Researcher: A phenylalanine ringed by light-chain loops marks this site on butyrate kinase from Mammaliicoccus sciuri. The target sequence, possibly a single domain, is: MNKVVCNIGSNNTEYVLYNGNEKIIDKKLEKRKNYKLDSNQIINEAVNIAYSNGIYSFEIDEIDLVITK

The starting antibody Fv is: VH: QVQLVQSGAEVKETGESLNISCKVSGNSFDYHLISWVRQMPGNGLEWMGRISIGYSHTNYRPSFQGHVTISADKSTSTAYLQWRSLKASDTAMYYCARELFIEIKRGKYAMHADIWGQGTMVTVSS VL: EIVMTQSPLTLPVTPGAPASISCRSSQSLLHSKGYNYLDWYLQKPGQSPQLLIYLASYRFSGVPDRFSGSGSGTDFTLKISRVEAEDVGVYYCMQSLREYDFGQGTRLEIK

Modeller: All structures and binding effects here come from computation, not experiment. Numbering is sequential along each chain. HC and LC mark the antibody's heavy and light chains, and residues without a prefix are the target's. Each design builds on the incumbent, the best so far.

Researcher: HC Phe29 rests against Gln41 and Glu45. What happens to binding in the HC F29V variant?

Modeller: It is predicted to stay put, so the incumbent stands. Valine meets Tyr35 and Gln41, perhaps an even trade, though LC Lys33 loses its salt bridge to Asp61.

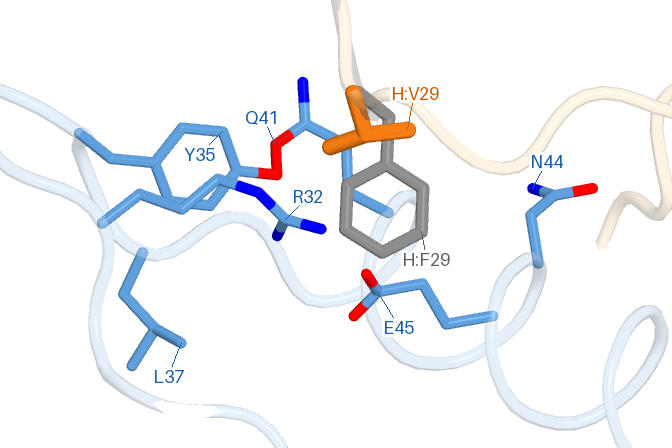
HC F29V near Tyr35, Gln41 and Glu45, with the old side chain gray, the new one orange and target residues blue. Only one of the repeated predictions is pictured each time, with dashes for its possible hydrogen bonds; some don't hold up in repeat predictions, and the text doesn't count them.

Researcher: HC Tyr31 touches Leu29 and Glu45, and HC Leu100 touches Asn44. Would HC Y31D/L100D tighten or loosen the grip?

Modeller: Loosen it, by prediction. No reliable pose emerges. A carboxylate near Glu45 may be repelled, but either replacement could be responsible.

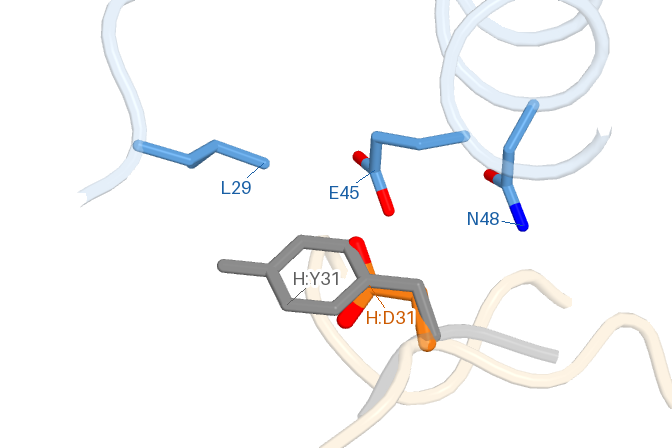
HC Y31D laid onto the incumbent's pose, beside Leu29, Glu45 and Asn48.

Researcher: HC His57 lies against Tyr51 and Ser52. Good or bad for binding: HC H57Y?

Modeller: Neither, as modelled, so it is not kept. Tyrosine covers the same residues, suggesting either ring serves.

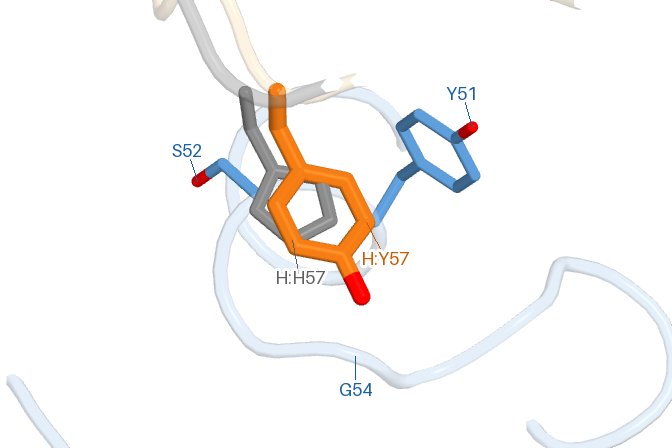
HC H57Y beside Tyr51 and Ser52.

Researcher: HC Tyr55 spans Lys27, Asn48, Ile49 and Ser52 and hydrogen-bonds to Glu45, which HC Tyr31 also touches. Is HC Y31R/Y55Q enhancing, neutral or detrimental?

Modeller: Detrimental to predicted affinity. The pose is uncertain, but removing both rings plausibly costs packing against the helix.

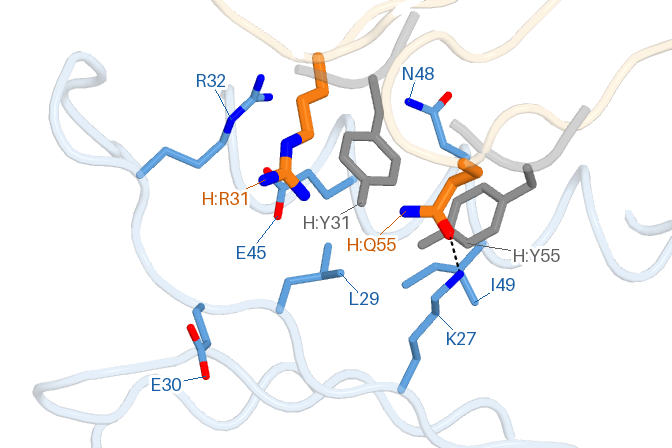
HC Y31R/Y55Q near Lys27, Leu29, Glu45 and Asn48.

Researcher: HC Tyr109 contacts Ile43, and HC Tyr31 contacts Leu29 and Glu45. What happens with HC Y31R/Y109S?

Modeller: Computed binding holds level, and the incumbent stays. Arginine keeps those neighbours, adding a salt bridge to Glu45 and a backbone hydrogen bond to Asn48. Serine bonds to the Ser57 backbone. Polar gains may offset lost packing.

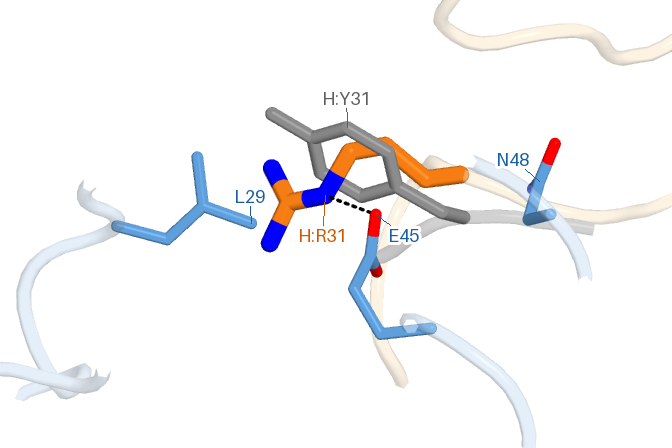
HC Y31R beside Leu29, Glu45 and Asn48.

Researcher: HC Asn59 hydrogen-bonds to Tyr56. HC Phe101 sits among Ile43, Val47, Ser57 and Ile63, its backbone bonded to Asn44. Would HC N59L/F101W tighten or loosen the grip?

Modeller: The prediction is looser, with no dependable pose. Leucine's side chain cannot hydrogen-bond and tryptophan may crowd the patch, but their effects are not separated.

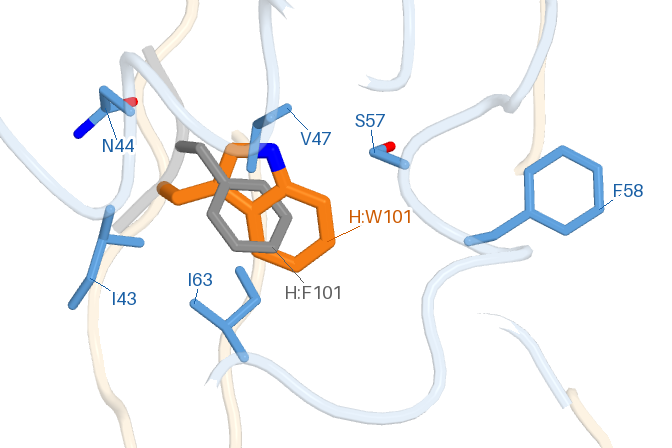
HC F101W among Ile43, Val47, Ser57 and Ile63.

Researcher: LC His31 touches Phe58 and bonds to its backbone, while HC Tyr55 covers the helix around Asn48. Good or bad: HC Y55V/LC H31F?

Modeller: Neither, by prediction, so both are dropped. Valine reaches Asn48 and Ile49, and phenylalanine meets Phe58. Hydrogen bonds vanish, including HC Ser52's to Asn48, so the contacts don't readily explain the tie.

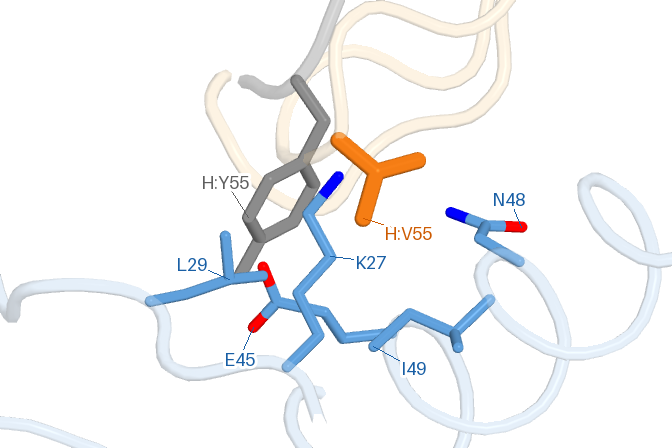
HC Y55V near Asn48 and Ile49, with the old binder laid onto the new pose.

Researcher: HC Phe101 covers the hydrophobic patch around Ile43 and Val47. How would you classify HC F101L alone?

Modeller: Detrimental, as computed. No trustworthy pose results, so a poor fit of leucine's shape is only a guess.

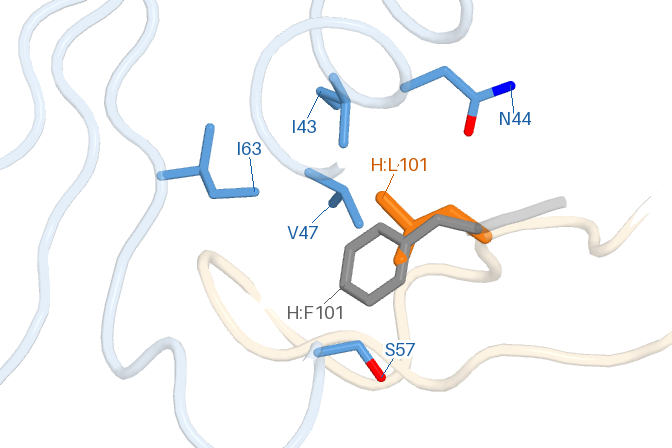
HC F101L near Ile43, Val47 and Ile63.

Researcher: What happens when HC F101G removes the side chain from that patch?

Modeller: Predicted binding stays about the same, and phenylalanine remains. Glycine only grazes Asn40, Ile43 and Asn44. The ring seems dispensable, so lost bulk cannot explain leucine's result.

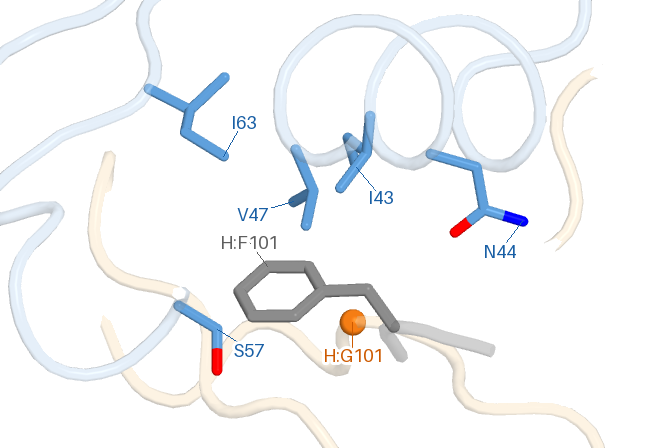
HC F101G near Ile43, Asn44 and Val47.

Researcher: With HC Phe101 on that patch and LC His31 on Phe58, would HC F101I/LC H31F tighten or loosen the grip?

Modeller: Neither is expected, leaving the incumbent unchanged. Isoleucine touches Asn44 and Val47 and keeps the backbone bond. Phenylalanine meets Phe58, whose backbone now bonds to LC Ser32, perhaps compensating for histidine. The Asp61 salt bridge disappears.

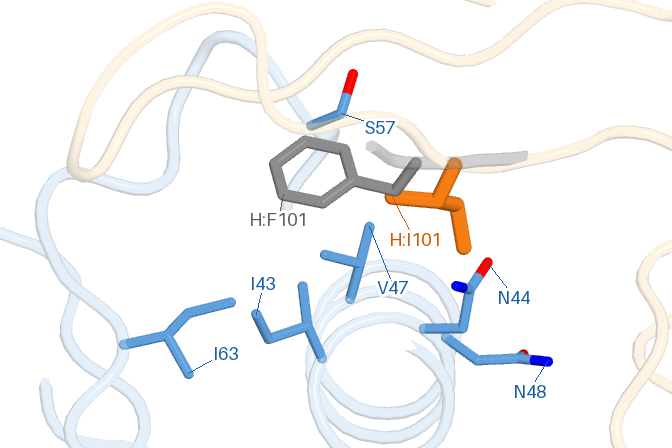
HC F101I beside Asn44 and Val47.

Researcher: LC Tyr37 and LC Leu97 both flank Phe58. Good or bad: LC Y37L/L97H?

Modeller: Good for predicted binding, and this becomes the incumbent. Leucine contacts Phe58, histidine just brushes it, and HC Tyr109 leaves Ile43. The target's ring may sit more comfortably, but the contacts show no clear gain.

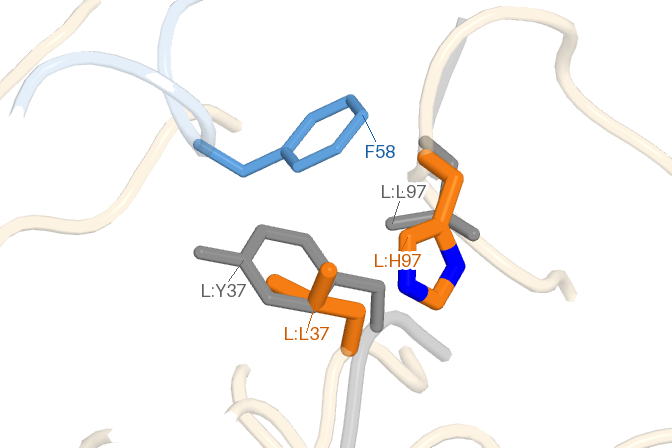
LC Y37L/L97H around Phe58.

Researcher: HC Met111 leans on Ser57, which HC Phe101 also reaches. Is HC F101V/M111D enhancing, neutral or detrimental?

Modeller: Enhancing, as modelled, and both carry forward. Valine retains Val47 and the backbone bond to Asn44, while aspartate hydrogen-bonds to Ser57. A polar partner may suit that hydroxyl, though neither replacement earns sole credit.

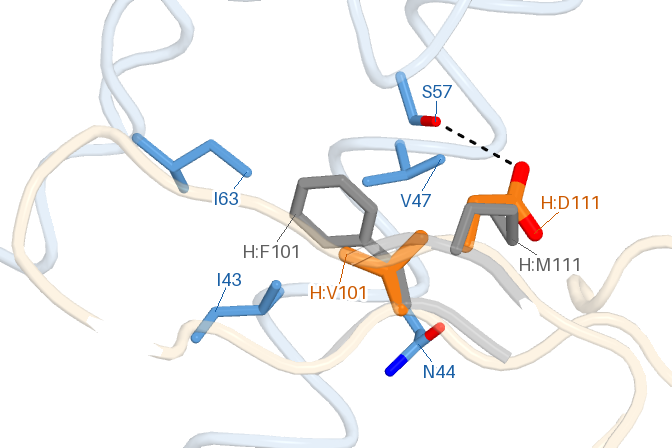
HC F101V/M111D near Asn44, Val47 and Ser57.

Researcher: HC Leu33 touches Asn48 and Tyr51. LC Lys33 pairs with Asp61's charge and bonds to its backbone. What happens with HC L33F/LC K33L?

Modeller: Predicted binding falls sharply, and no convincing pose remains. Crowding near Tyr51, the lost charge pair, or both could be responsible.

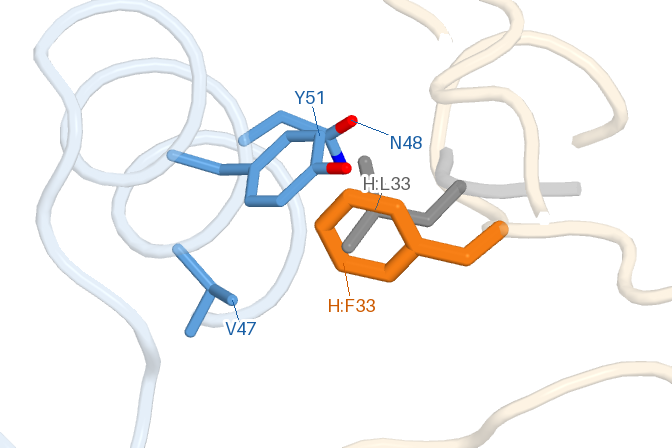
HC L33F beside Val47, Asn48 and Tyr51.

Researcher: HC Val101 holds Asn44 and Val47, and HC Asp111 bonds to Ser57. Would HC V101F/D111L tighten or loosen the grip?

Modeller: Loosen it greatly, by prediction. Phenylalanine contacts Asn44, Val47 and Ser57, but leucine only skims Ser57. Losing that hydrogen bond, along with HC Tyr55's to Glu45 and HC Tyr109's to the Ile63 backbone, probably outweighs the added packing.

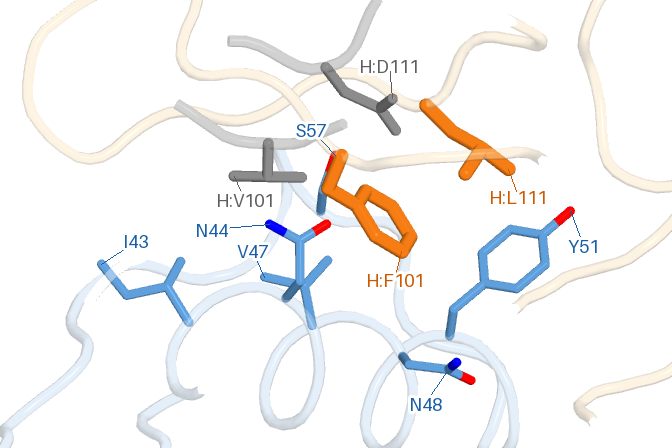
HC V101F/D111L near Asn44, Val47 and Ser57.

Researcher: HC Tyr55 still stretches from Lys27 to Ser52. LC Arg98 now touches Tyr56 and forms a salt bridge with Glu59. Good or bad: HC Y55N/LC R98P?

Modeller: Very bad for computed binding. Asparagine only bonds to Ser52, and proline rests on Tyr56 and Phe58. Broad packing, the salt bridge and neighbouring hydrogen bonds to Tyr51 all go, and each may contribute.

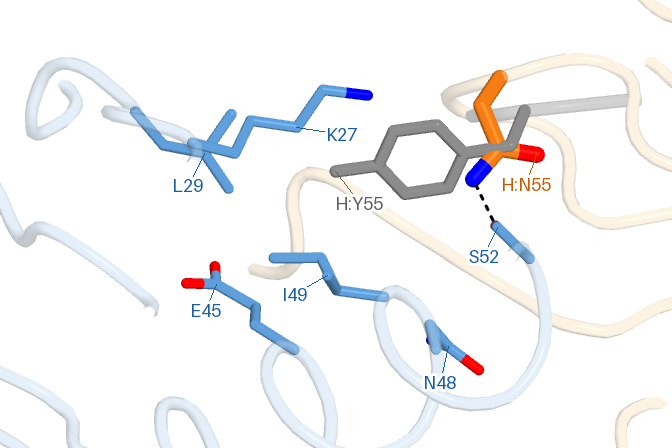
HC Y55N near Lys27, Glu45, Ile49 and Ser52.

Researcher: HC Leu100 now scarcely reaches Asn44. How would you classify HC L100F?

Modeller: Enhancing, by prediction, making it the incumbent. The ring lies against Asn40 and Asn44, probably filling space leucine leaves open. LC Arg98 gains Phe58, while HC Asn59 loses packing against Tyr51.

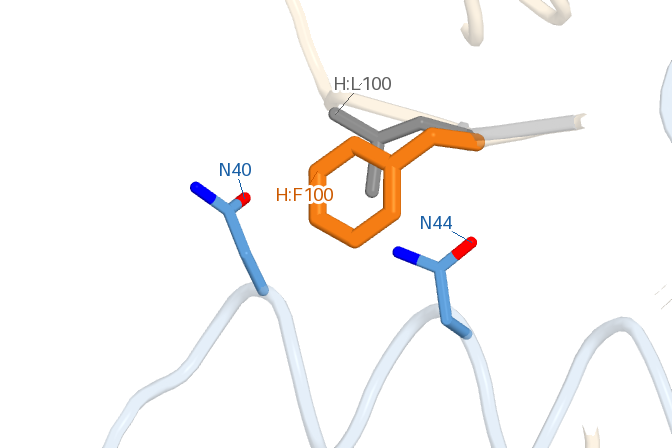
HC L100F beside Asn40 and Asn44.

Researcher: HC Phe100 covers those asparagines. HC Tyr31 touches Leu29 and Asn48, its backbone bonded to the latter. What happens with HC Y31T/F100N?

Modeller: Predicted binding goes up, and both are kept. Threonine makes only glancing contacts around Glu45, while asparagine hydrogen-bonds to Asn44. HC His32 gains Asn44, and the HC Val101 backbone bonds to Asn40. Some contacts elsewhere lapse, but closer polar pairing with this helix may outweigh them.

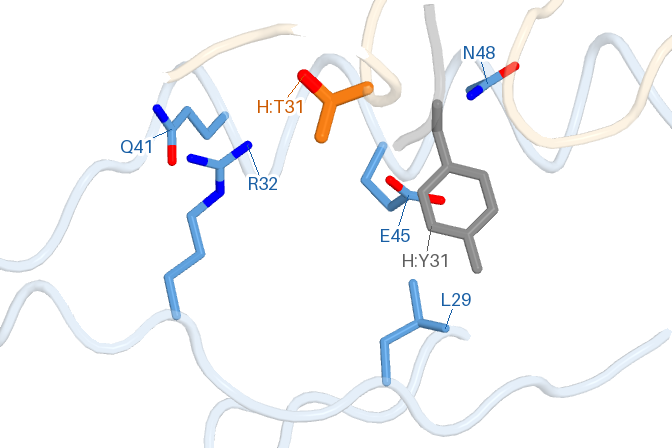
HC Y31T near Arg32, Gln41, Glu45 and Asn48.

Researcher: HC Asn59 bonds to Tyr51 and touches Tyr56. HC Val101 meets Ile43 and Val47, its backbone bonded to Asn40 and Asn44. Would HC N59S/V101L tighten or loosen the grip?

Modeller: Loosen it greatly, as modelled. Serine bonds to both tyrosines. Leucine touches Ile43, Asn44 and Val47 but loses the backbone bonds. HC Asn100's bond to Asn44 and HC Arg106's salt bridge to Glu62 also go, despite gains elsewhere in that loop. Leucine may displace the loop, consistent with its earlier loss, though serine could contribute.

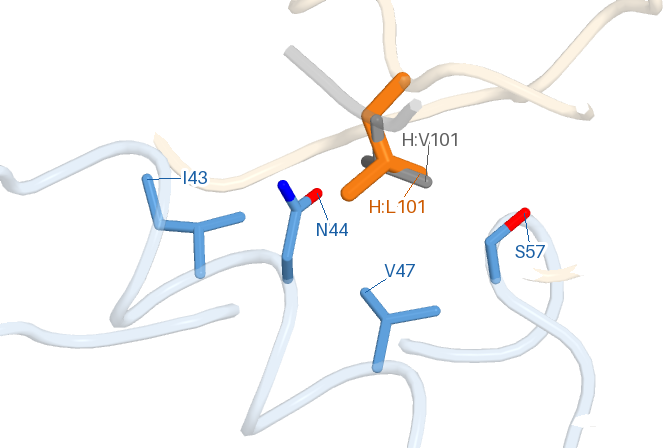
HC V101L near Ile43, Asn44 and Val47.

Researcher: Which design is best overall?

Modeller: The one carrying HC Y31T/L100N/F101V/M111D and LC Y37L/L97H. It is predicted to bind far better than the start, with a confidently modelled interface: VH: QVQLVQSGAEVKETGESLNISCKVSGNSFDTHLISWVRQMPGNGLEWMGRISIGYSHTNYRPSFQGHVTISADKSTSTAYLQWRSLKASDTAMYYCARENVIEIKRGKYADHADIWGQGTMVTVSS VL: EIVMTQSPLTLPVTPGAPASISCRSSQSLLHSKGYNLLDWYLQKPGQSPQLLIYLASYRFSGVPDRFSGSGSGTDFTLKISRVEAEDVGVYYCMQSHREYDFGQGTRLEIK

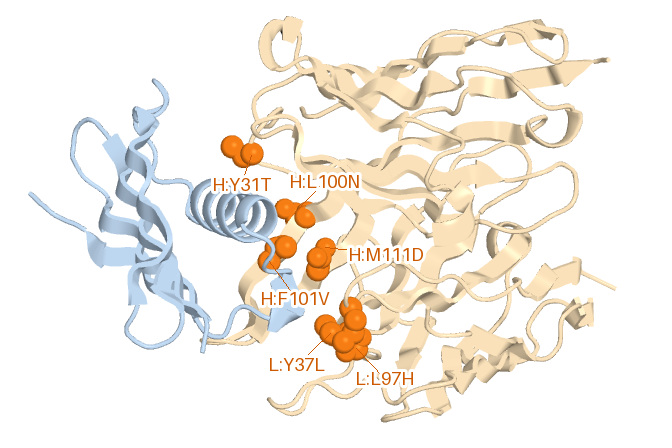
The final complex, with the target pale blue, the binder pale orange and side chains that differ from the start as orange spheres.

Researcher: What does this target want from a binder?

Modeller: The predictions favor compact packing supported by hydrogen bonds. HC Val101 covers Ile43 and Val47 while its backbone engages Asn40 and Asn44. Short polar side chains, HC Asn100 and HC Asp111, pair with Asn44 and Ser57. LC His31, LC Leu37 and LC His97 surround Phe58. The retained replacements arrive in pairs, so individual credit is uncertain.

They also favor keeping HC Tyr55 across the helix, a ring at HC position 57, HC Leu33 and HC Asn59 against Tyr51, and the basic LC Lys33, LC Arg98 and HC Arg106 near the target's acidic stretch from Glu59 to Glu62.

They disfavor leucine at HC position 101 most directly. Paired replacements also warn against aspartates at HC positions 31 and 100, extra bulk at HC position 33, tryptophan at HC position 101, amides at HC position 55, and giving up the hydrogen bond to Ser57.